# Redesigning a Nanobody Interface on a DUF1840 Domain-Containing Protein

The target was a DUF1840 domain-containing protein, and the sequence used may be a single domain of it. DUF marks a domain of unknown function.

Target sequence: MLITFKSKSSPTVMMYLEHAQRIMDLWKKSPTRGVITAAEAPQALALLEQEVALSKLHPEVDAEHAAHSHPHDLPDDGEDVALADKQKVAFAQRAFPLLEMLRAAKTEGEDIIWGV

The binder was a nanobody, a single antibody domain that meets its target mainly through three loops, CDR1 to CDR3. Both chains are numbered sequentially from their first residue.

Starting nanobody sequence: QVQLVESGGGLVQPGGSLRLSCVDSRSILSDYVSNWYRQAPGKERELVAALTILGGAGYADSVKGRFTISRDNAKNTVYLQMRDLKPEDTAVYYCNLEVLSSRRTEPWGQGTQVTVSS

Backbone model:
């Protein structure tokens, strides 16, 4: 299932549910349909930033999550110890476009929607 | 001009304590994730502690329970309190401010040397 995030001024962000679920749990939002309002955007951004920043300290957890992830953005073969180091930033890489959208939403006073 | 200045390092015996300081002249600490990294000779730089905008603190497993990150926004300073220091903590320690939604990178400062030896 592909989750599509939209806002007025930012490029569309697409994410498979298996990656988006971690984020939806942080925000306590449904993955099927929802909104981050302009008023909610600062807190939503801060929560996602916290999860990303702290995830970089525990690469073993991120490697496990990434090993089970669907590689929507790029194919990967996913088989090696060097992959574990690459995987410790996998959540940060996947979250980065949404972090950019949230920062723009905070600055511009925009809503973010999904599941039209 | 980059203005993160680390200080507080030194030579200590195993089991000793040090408090590192990182001063930011721009007065913007509350808008950033604050990180401490360290780099031992011949090793890659590693993240050891992070303090988020929400005040969440995290630590690498190798230092958890011994190191504490904090910040004082009035003094524009991030601290790393290090206790129960071990020889493997010997490294140059660097602070770094991070905006996770930005492609801008802050240049590294000179760092502060911590040496733990008997």
């Amino acid at each position: 299932m592909l989750i599509t995030f939209k806002s007025k001024s930012s490029p569309t962000v697409m994410m498979y549910l298996e990656h988006a679920q971690r984020i939806m749990d942080l925000w306590k939002k449904s993955p099927t349909r929802g909104v981050i309002t302009a008023a909610e955007a600062p807190q939503a951004l801060a929560l996602l930033e916290q999860e990303v920043a702290l995830s970089k300290l525990h690469p073993e957890v991120d490697a496990e999550h990434a090993a089970h992830s669907h590689p929507h953005d790029l194919p990967d073969d996913g088989e090696d110890v060097a992959l574990a180091d690459k995987q410790k930033v996998a959540f940060a890489q996947r979250a980065f476009p949404l972090l950019e959208m949230l920062r723009a939403a905070k600055t511009e006073g925009e809503d973010i929607i999904w599941g039209v | 001009q980059v203005q993160l200045v680390e200080s507080g390092g030194g030579l200590v015996q195993p089991g000793g304590s040090l408090r590192l300081s990182c001063v930011d002249s721009r007065s913007i600490l509350s808008d950033y994730v604050s990180n401490w990294y360290r780099q031992a000779p011949g090793k890659e730089r590693e993240l050891v502690a992070a303090l988020t905008i929400l005040g969440g603190a995290g630590y690498a497993d190798s230092v958890k329970g011994r190191f504490t990150i904090s910040r004082d926004n009035a003094k524009n300073t991030v601290y790393l309190q290090m206790r129960d220091l071990k020889p493997e903590d010997t490294a140059v320690y660097y602070c770094n401010l991070e905006v996770l939604s930005s492609r801008r990178t802050e240049p590294w400062g000179q760092g502060t040397q911590v040496t733990v030896s008997s």

Binding effects were predicted by scoring interfaces that were themselves computer models, so neither the structures nor the outcomes below were measured.

The site lay mostly on helices of the target. Its nonpolar part included A46, L47, V52, A53, L54, L57, F96 and L99. Around these sat polar Q50, acidic E49, and basic K56 and R103.

In the starting model, L54 and T52 of the binder's CDR2 lay over the A46 to L54 stretch, and T52 also hydrogen-bonded to Q50. V33 of CDR1 touched A53, and framework L47 covered K56 and L57. In CDR3, L100 sat among E49, V52 and A53, E98 formed a salt bridge with K56, and S101 and R103 reached toward L99, F96, E100 and the target's own R103.

Each variant was compared with the current lead, the best design up to that point. A swap was carried forward only if its variant became the lead.

## 1. L100→Y

For the L100→Y variant, the interface with the target was predicted to bind far worse, so the starting design remained the current lead. L100, in CDR3, had rested against the target's E49, V52 and A53. With tyrosine there, the model found no dependable placement for the binder. A likely reason is size: the bulky aromatic ring, with its polar hydroxyl, may not have fitted a space filled by leucine.

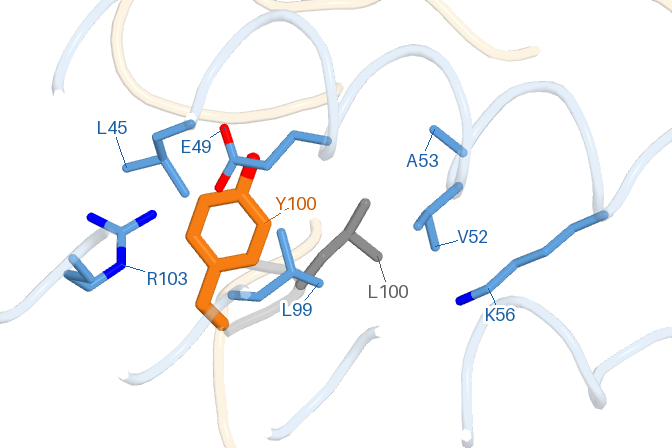
Close-up of L100→Y, the variant laid onto the earlier design's pose, near target residues E49, V52 and A53, with the old side chain in gray, the new one in orange and the target's residues in blue. Dashes in these pictures mark polar contacts in a single prediction; only those that persist from model to model count as bonds in the text.

## 2. L54→Y

With L54→Y in place, the binder plausibly bound the target much worse, by prediction, and the lead did not change. L54 belonged to CDR2, where its nonpolar side chain covered the target's A46, L47 and Q50. The tyrosine variant gave no trustworthy pose, so no new contacts could be read. The larger, partly polar side chain was probably a poor substitute for leucine on this largely nonpolar patch.

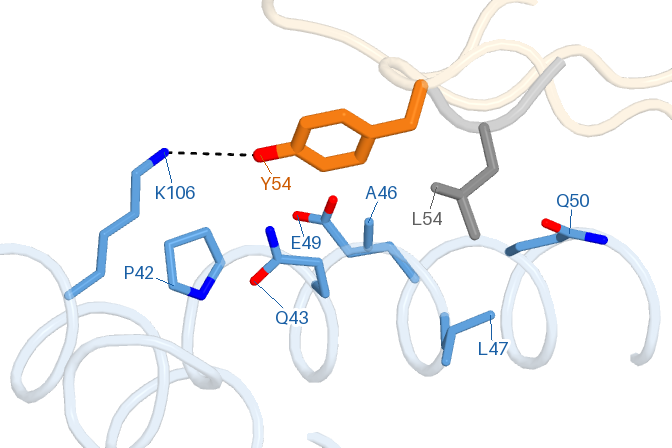
Close-up of L54→Y beside target residues A46, L47 and Q50.

## 3. V99→E

The call for V99→E was that predicted binding was sharply down, and the lead stayed as it was. V99, in CDR3, had made only slight contact with the target's R103. Glutamate carries a charge opposite to arginine's, so a new attraction might have been expected, yet the model did not settle into a reliable interface. The contacts do not explain why.

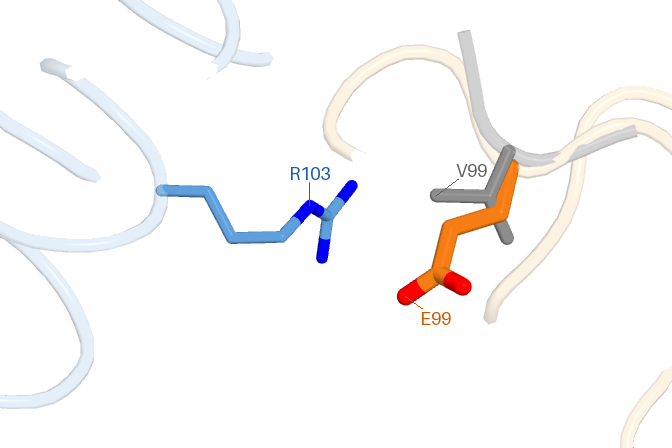
Close-up of V99→E, the variant laid onto the earlier design's pose, near target residue R103.

## 4. T52→F, G58→I and S101→W

The form of the binder with T52→F, G58→I and S101→W was predicted to grip the target far less tightly, and none of the three swaps was kept. In CDR2, T52 had hydrogen-bonded to the target's Q50 and lain against Q50 and L54, while G58 had only grazed L54 and L57. In CDR3, S101 had touched L99 and R103 and hydrogen-bonded to R103. All three replacements were larger and more hydrophobic, and together they left no credible pose. Crowding is a reasonable suspicion, but the variant cannot show which swap did the harm.

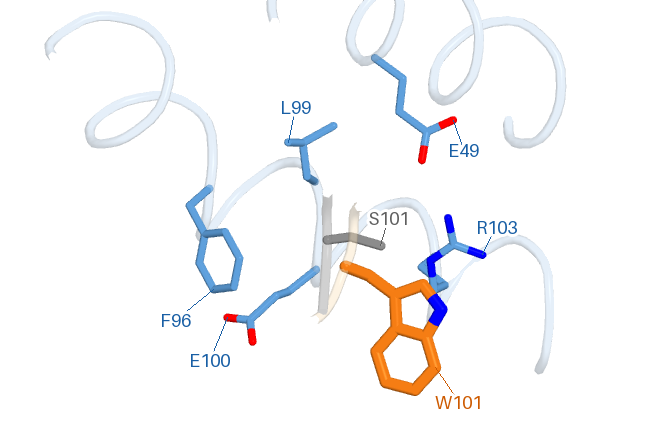
Close-up of S101→W, the variant laid onto the earlier design's pose, near target residues E49, L99 and R103.

## 5. L100→I

The binder was altered by L100→I, and its predicted grip on the target was thereby tightened. This variant became the current lead, carrying I100 forward. The new isoleucine touched the same target residues as the leucine had: E49, V52 and A53. It is also nonpolar and of the same size, which may be why this site accepted it when tyrosine had failed. The one listed change lay next door, where S101 exchanged a hydrogen bond to the target's R103 for one to E49. The contacts alone do not settle where the gain came from.

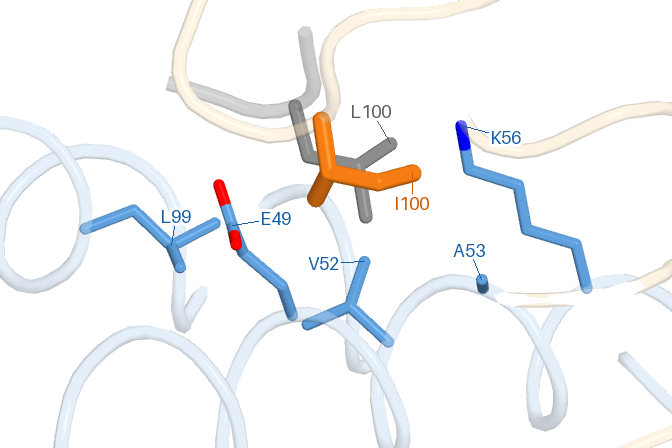
Close-up of L100→I against target residues E49, V52 and A53.

## 6. S101→T

Variant S101→T was annotated as affinity-lowering, again by prediction, and the lead kept its serine. In that lead, S101 hydrogen-bonded to the target's E49, made a backbone hydrogen bond to R103, and lay against L99 and R103. Threonine kept the contact with L99 and R103 and hydrogen-bonded to R103, but the bond to E49 was gone. Although threonine also has a hydroxyl, its extra methyl group may have disturbed the serine's arrangement.

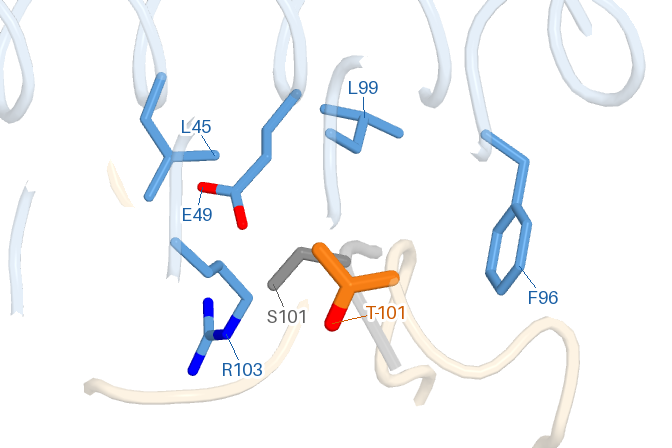
Close-up of S101→T near target residues E49, L99 and R103.

## 7. I53→T

For the I53→T variant, the interface with the target was predicted to bind better, and T53 joined I100 in a new current lead. I53, in CDR2, had made only a glancing contact with the target's E49, and T53 made no lasting contact at all. The improvement therefore cannot be traced to a new interaction. One modest inference is that a greasy side chain had little to offer beside a charged glutamate, so its loss cost little.

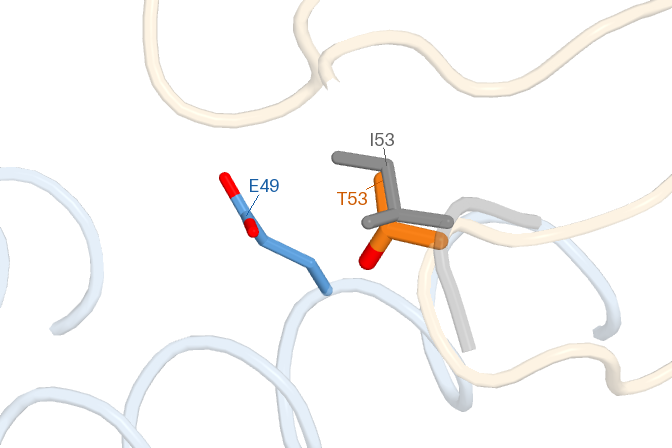
Close-up of I53→T near target residue E49.

## 8. G58→A, I100→L and S101→G

With G58→A, I100→L and S101→G in place, the binder plausibly bound the target much worse, by prediction, and the lead was unchanged. G58 had brushed L54 and L57, I100 had rested on E49, V52 and A53, and S101 had touched E49 and R103 while hydrogen-bonding to E49. The combined variant had no reliable pose. I100→L merely restored the starting residue, which had supported a confident model before. S101→G removed the side chain that could hydrogen-bond to E49, a plausible contributor, though nothing here isolates it.

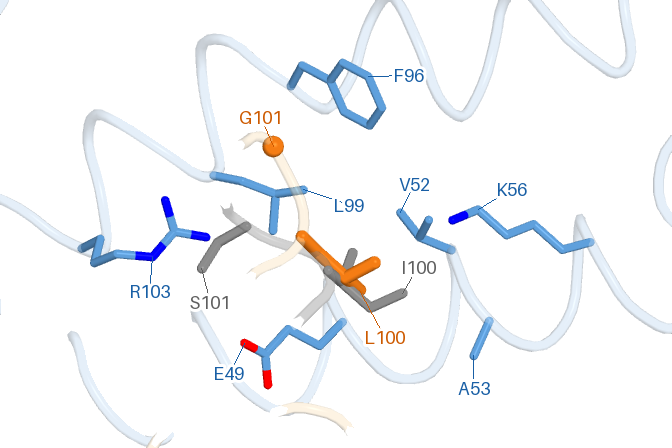
Close-up of I100→L and S101→G near target residues E49, V52, A53 and R103.

## 9. G58→D, S102→K and R103→I

The call for G58→D, S102→K and R103→I together was that predicted binding was down, and the lead held. D58 did gain contacts, touching the target's L57 and hydrogen-bonding to H58. Elsewhere there were losses. The binder's R103 had lain against F96, and I103 only skimmed it. S102 had touched F96 lightly, whereas K102 found no stable partner. S101 also lost its hydrogen bond to E49. The CDR3 losses may have outweighed the CDR2 gain, but the three effects cannot be separated.

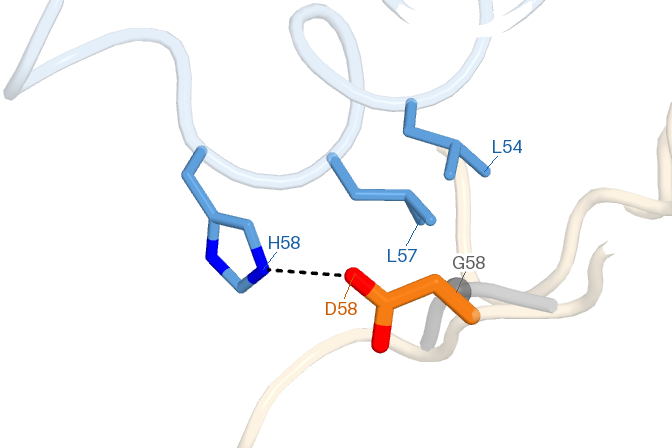
Close-up of G58→D near target residues L54, L57 and H58.

## 10. G56→V

The G56→V form of the binder was predicted to grip the target more tightly, and it became the current lead with I100, T53 and V56. G56, in CDR2, had made a backbone hydrogen bond to the target's Q50. V56 no longer made that bond, but its side chain lay against Q50 instead. Glycine has no side chain to cover a neighbor, so the added nonpolar surface probably more than repaid the lost bond.

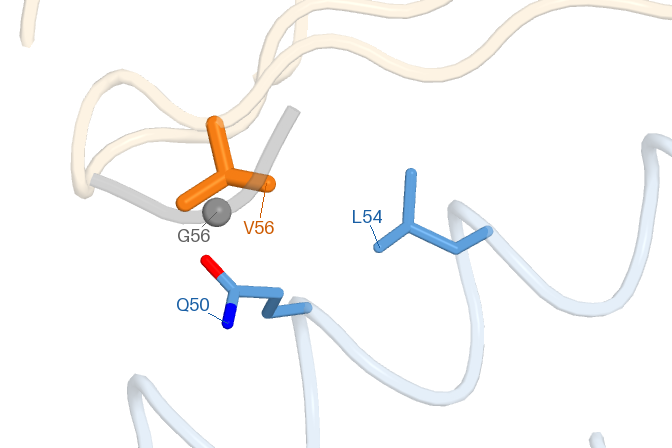
Close-up of G56→V near target residues Q50 and L54.

## 11. T52→H, S101→F and S102→E

The binder was altered by T52→H, S101→F and S102→E, and its predicted grip on the target was thereby greatly loosened. The lead stayed in place. T52 had hydrogen-bonded to Q50 and touched Q50 and L54. S101 had bonded to E49 through both backbone and side chain, and S102 had made light contact with F96 and R103. The variant produced no convincing pose. Phenylalanine is large and cannot form serine's side-chain hydrogen bond, which may have hurt, but the three swaps were never separated.

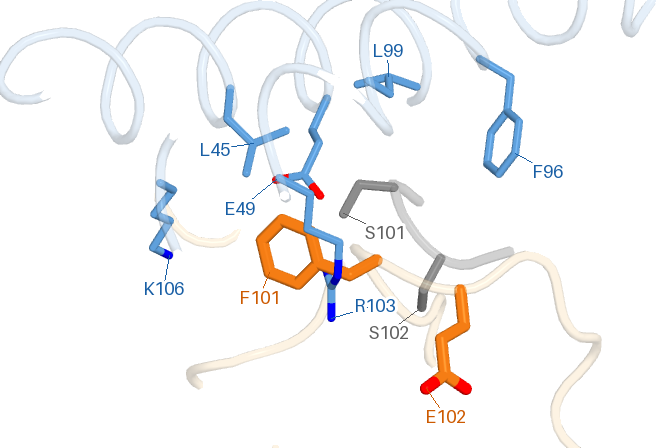
Close-up of S101→F and S102→E, the variant laid onto the earlier design's pose, near target residues E49, F96, L99 and R103.

## 12. T52→S, T53→I and S101→G

Variant T52→S, T53→I and S101→G was annotated as strongly affinity-lowering, on prediction alone, and was not carried forward. T52 and S101 had the contacts just described, while T53 had only grazed A46. The model again reached no firm pose. T53→I restored a residue that earlier leads had tolerated, so suspicion falls more on the other two. Serine lacks threonine's methyl group, and glycine lacks a side chain altogether, but their shares remain unknown.

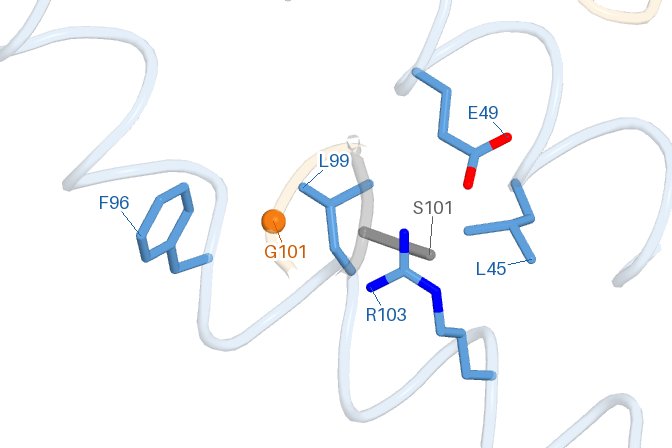
Close-up of S101→G near target residues E49, L99 and R103.

## 13. S102→D

For the S102→D variant, the interface with the target was predicted to bind no differently, and the lead kept S102. The serine had made slight contact with F96 and R103. D102 lay against the target's R103 and formed a salt bridge with it, as opposite charges can. That gain did not show in the outcome. The binder's D61 also came close to the target's E60, and this pairing of like charges may have offset part of the benefit.

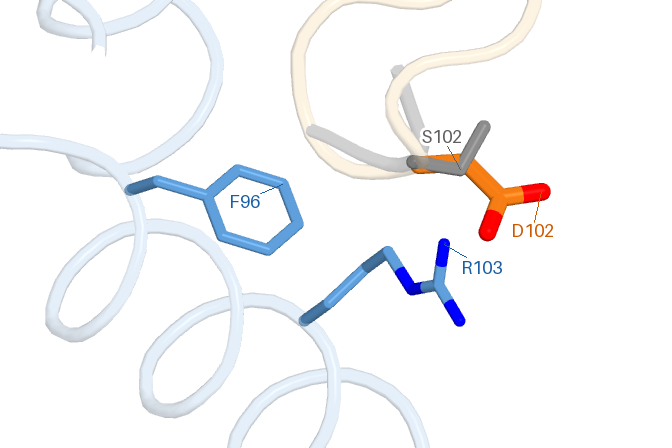
Close-up of S102→D near target residues F96 and R103.

## 14. L54→V, Y59→G and S102→N

With L54→V, Y59→G and S102→N in place, the binder plausibly bound the target much worse, by prediction, leaving the lead untouched. L54 had covered A46, L47 and Q50, Y59 had made a backbone hydrogen bond to the target's H58, and S102 had been a light contact. No dependable pose emerged. Valine is smaller than leucine and may have covered less of the nonpolar patch, though the other swaps could equally have mattered.

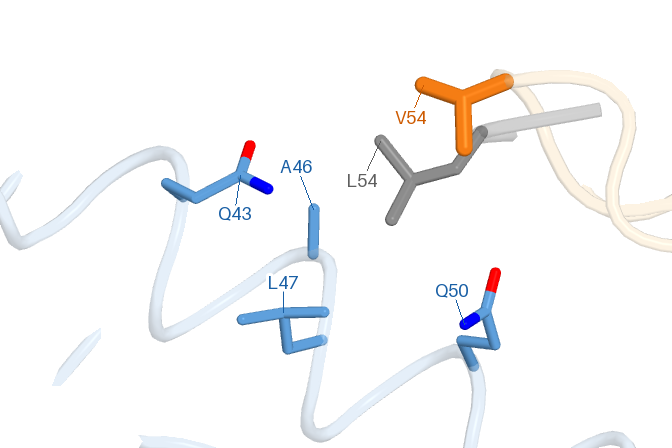
Close-up of L54→V, the variant laid onto the earlier design's pose, near target residues A46, L47 and Q50.

## 15. E98→D

The call for E98→D was that predicted binding was down, and E98 stayed in the lead. Aspartate has the same charge as glutamate, and the salt bridge with the target's K56 survived. Other contacts did not: V33 lost A53, T52 lost L54, and L54 lost Q50. Aspartate's side chain is shorter, so keeping the salt bridge may have required a shift that cost contacts elsewhere.

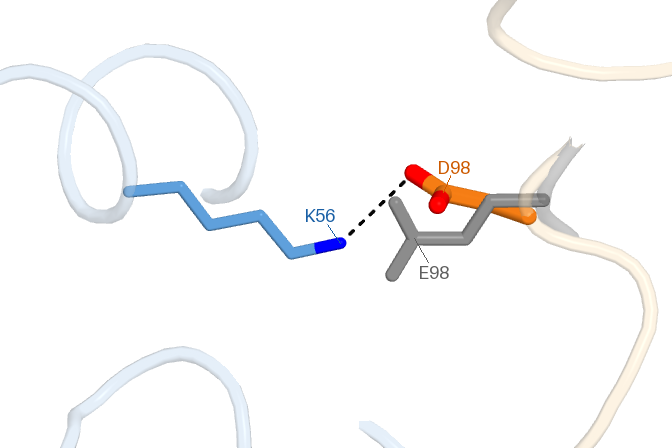
Close-up of E98→D near target residue K56, with the old binder laid onto the new pose.

## 16. V33→W

The V33→W form of the binder was predicted to grip the target far less tightly, and the lead did not move. V33, the CDR1 contact, had rested on A53. Tryptophan is also largely nonpolar, but it is much larger, and the model found no reliable pose with it. Lack of room beside A53 is the likeliest explanation.

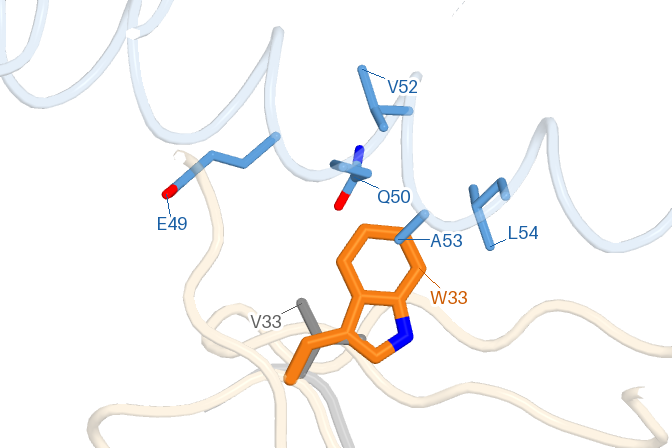
Close-up of V33→W, the variant laid onto the earlier design's pose, near target residues V52, A53 and L54.

## 17. S101→T

The binder was altered by S101→T, this time in the lead that carried T53 and V56, and its predicted grip on the target was thereby loosened. Serine stayed. T101 still touched E49, L99 and R103 and hydrogen-bonded to R103, but both of S101's hydrogen bonds to E49 were lost. The same swap had cost an E49 bond before, which strengthens the inference that this bond was worth keeping.

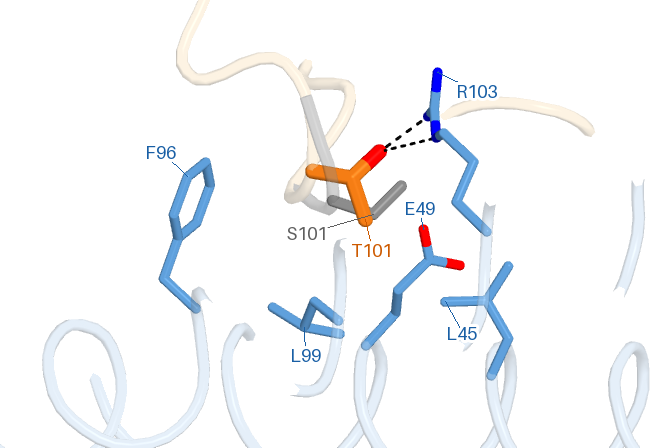
Close-up of S101→T near target residues E49, L99 and R103.

## 18. T52→N

Variant T52→N was annotated as strongly affinity-lowering, by prediction, and T52 was retained. The threonine had paired a hydrogen bond to Q50 with contact against Q50 and L54. Asparagine can also hydrogen-bond, yet no trustworthy pose resulted. It is more polar and lacks threonine's methyl group, so it was probably a weaker match for nonpolar L54. Here the swap stood alone, so the loss belonged to this position.

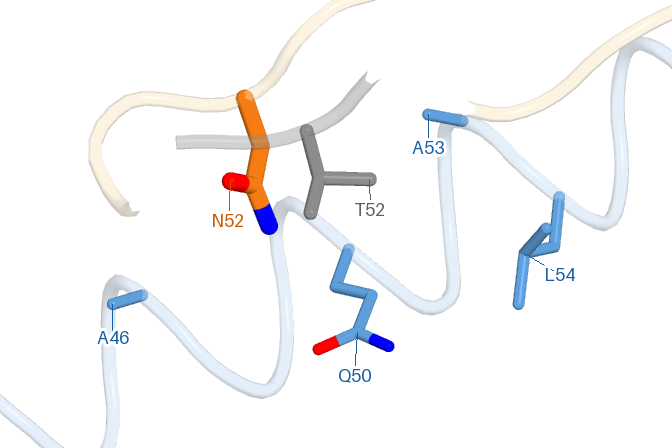
Close-up of T52→N near target residues Q50 and L54.

## 19. A50→V, S102→E and T105→S

For the variant with A50→V, S102→E and T105→S, the interface with the target was predicted to bind better, and all three swaps entered the lead. A50, in CDR2, had barely met L57, whereas V50 lay against A53, L54 and L57. E102 rested on the target's R103, its opposite in charge. Position 105 had no lasting contact before or after. The larger nonpolar side chain at 50 is a plausible source of the gain, but the swaps were not tested apart.

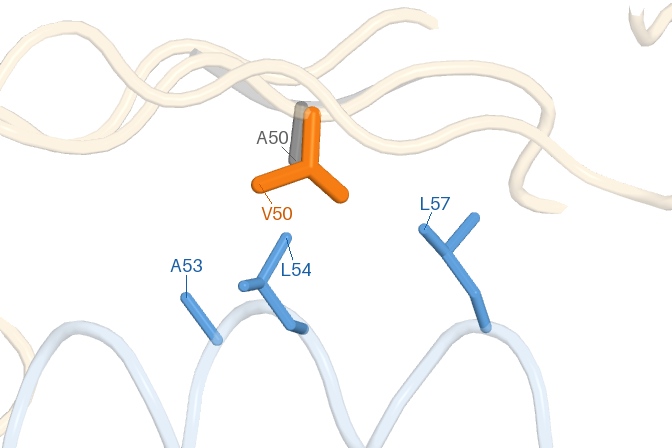
Close-up of A50→V near target residues A53, L54 and L57.

## The best design

The last lead was the best design overall, and it was predicted to bind far better than the starting nanobody. It carried A50→V, I53→T, G56→V, L100→I, S102→E and T105→S.

Final nanobody sequence: QVQLVESGGGLVQPGGSLRLSCVDSRSILSDYVSNWYRQAPGKERELVAVLTTLGVAGYADSVKGRFTISRDNAKNTVYLQMRDLKPEDTAVYYCNLEVISERRSEPWGQGTQVTVSS

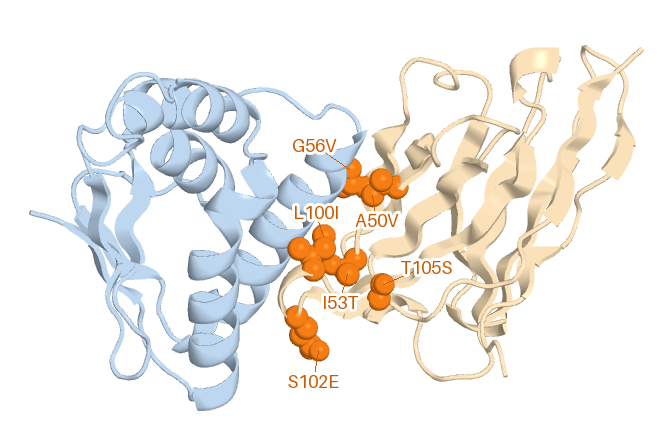
The whole final complex, with the target in pale blue, the binder in pale orange, and the side chains that differ from the start shown as orange spheres.

## What this target wants from a binder

The predictions favored compact, nonpolar side chains over the target's A46 to L57 stretch. Position 100 worked best with isoleucine, and tyrosine failed there. L54 and V33 were best left alone, since tyrosine at 54 and tryptophan at 33 were both heavily penalized. Valine at 56 helped, and valine at 50 probably did, though it arrived with other swaps.

Polar positions needed precise choices. T52 combined a hydrogen bond to Q50 with contact against L54, and asparagine could not replace it. S101 was favored for its hydrogen bonds to E49. Threonine lost them twice, and every variant with glycine, phenylalanine or tryptophan there did much worse, always alongside other swaps. E98 suited K56 better than the shorter aspartate did.

At the edge, position 102 faced the basic R103 of the target. An acidic residue was tolerated there, but aspartate alone brought no gain and glutamate's share is unresolved. The binder's R103 seemed worth keeping for its contact with F96, on evidence from a combined variant only. Threonine at 53 was favored without a clear structural reason.

The predictions advise against large aromatic side chains at the tight central positions, glutamate at 99, and judging a swap by one new contact alone. Position 58 remains open, because its swaps were only ever tried in company.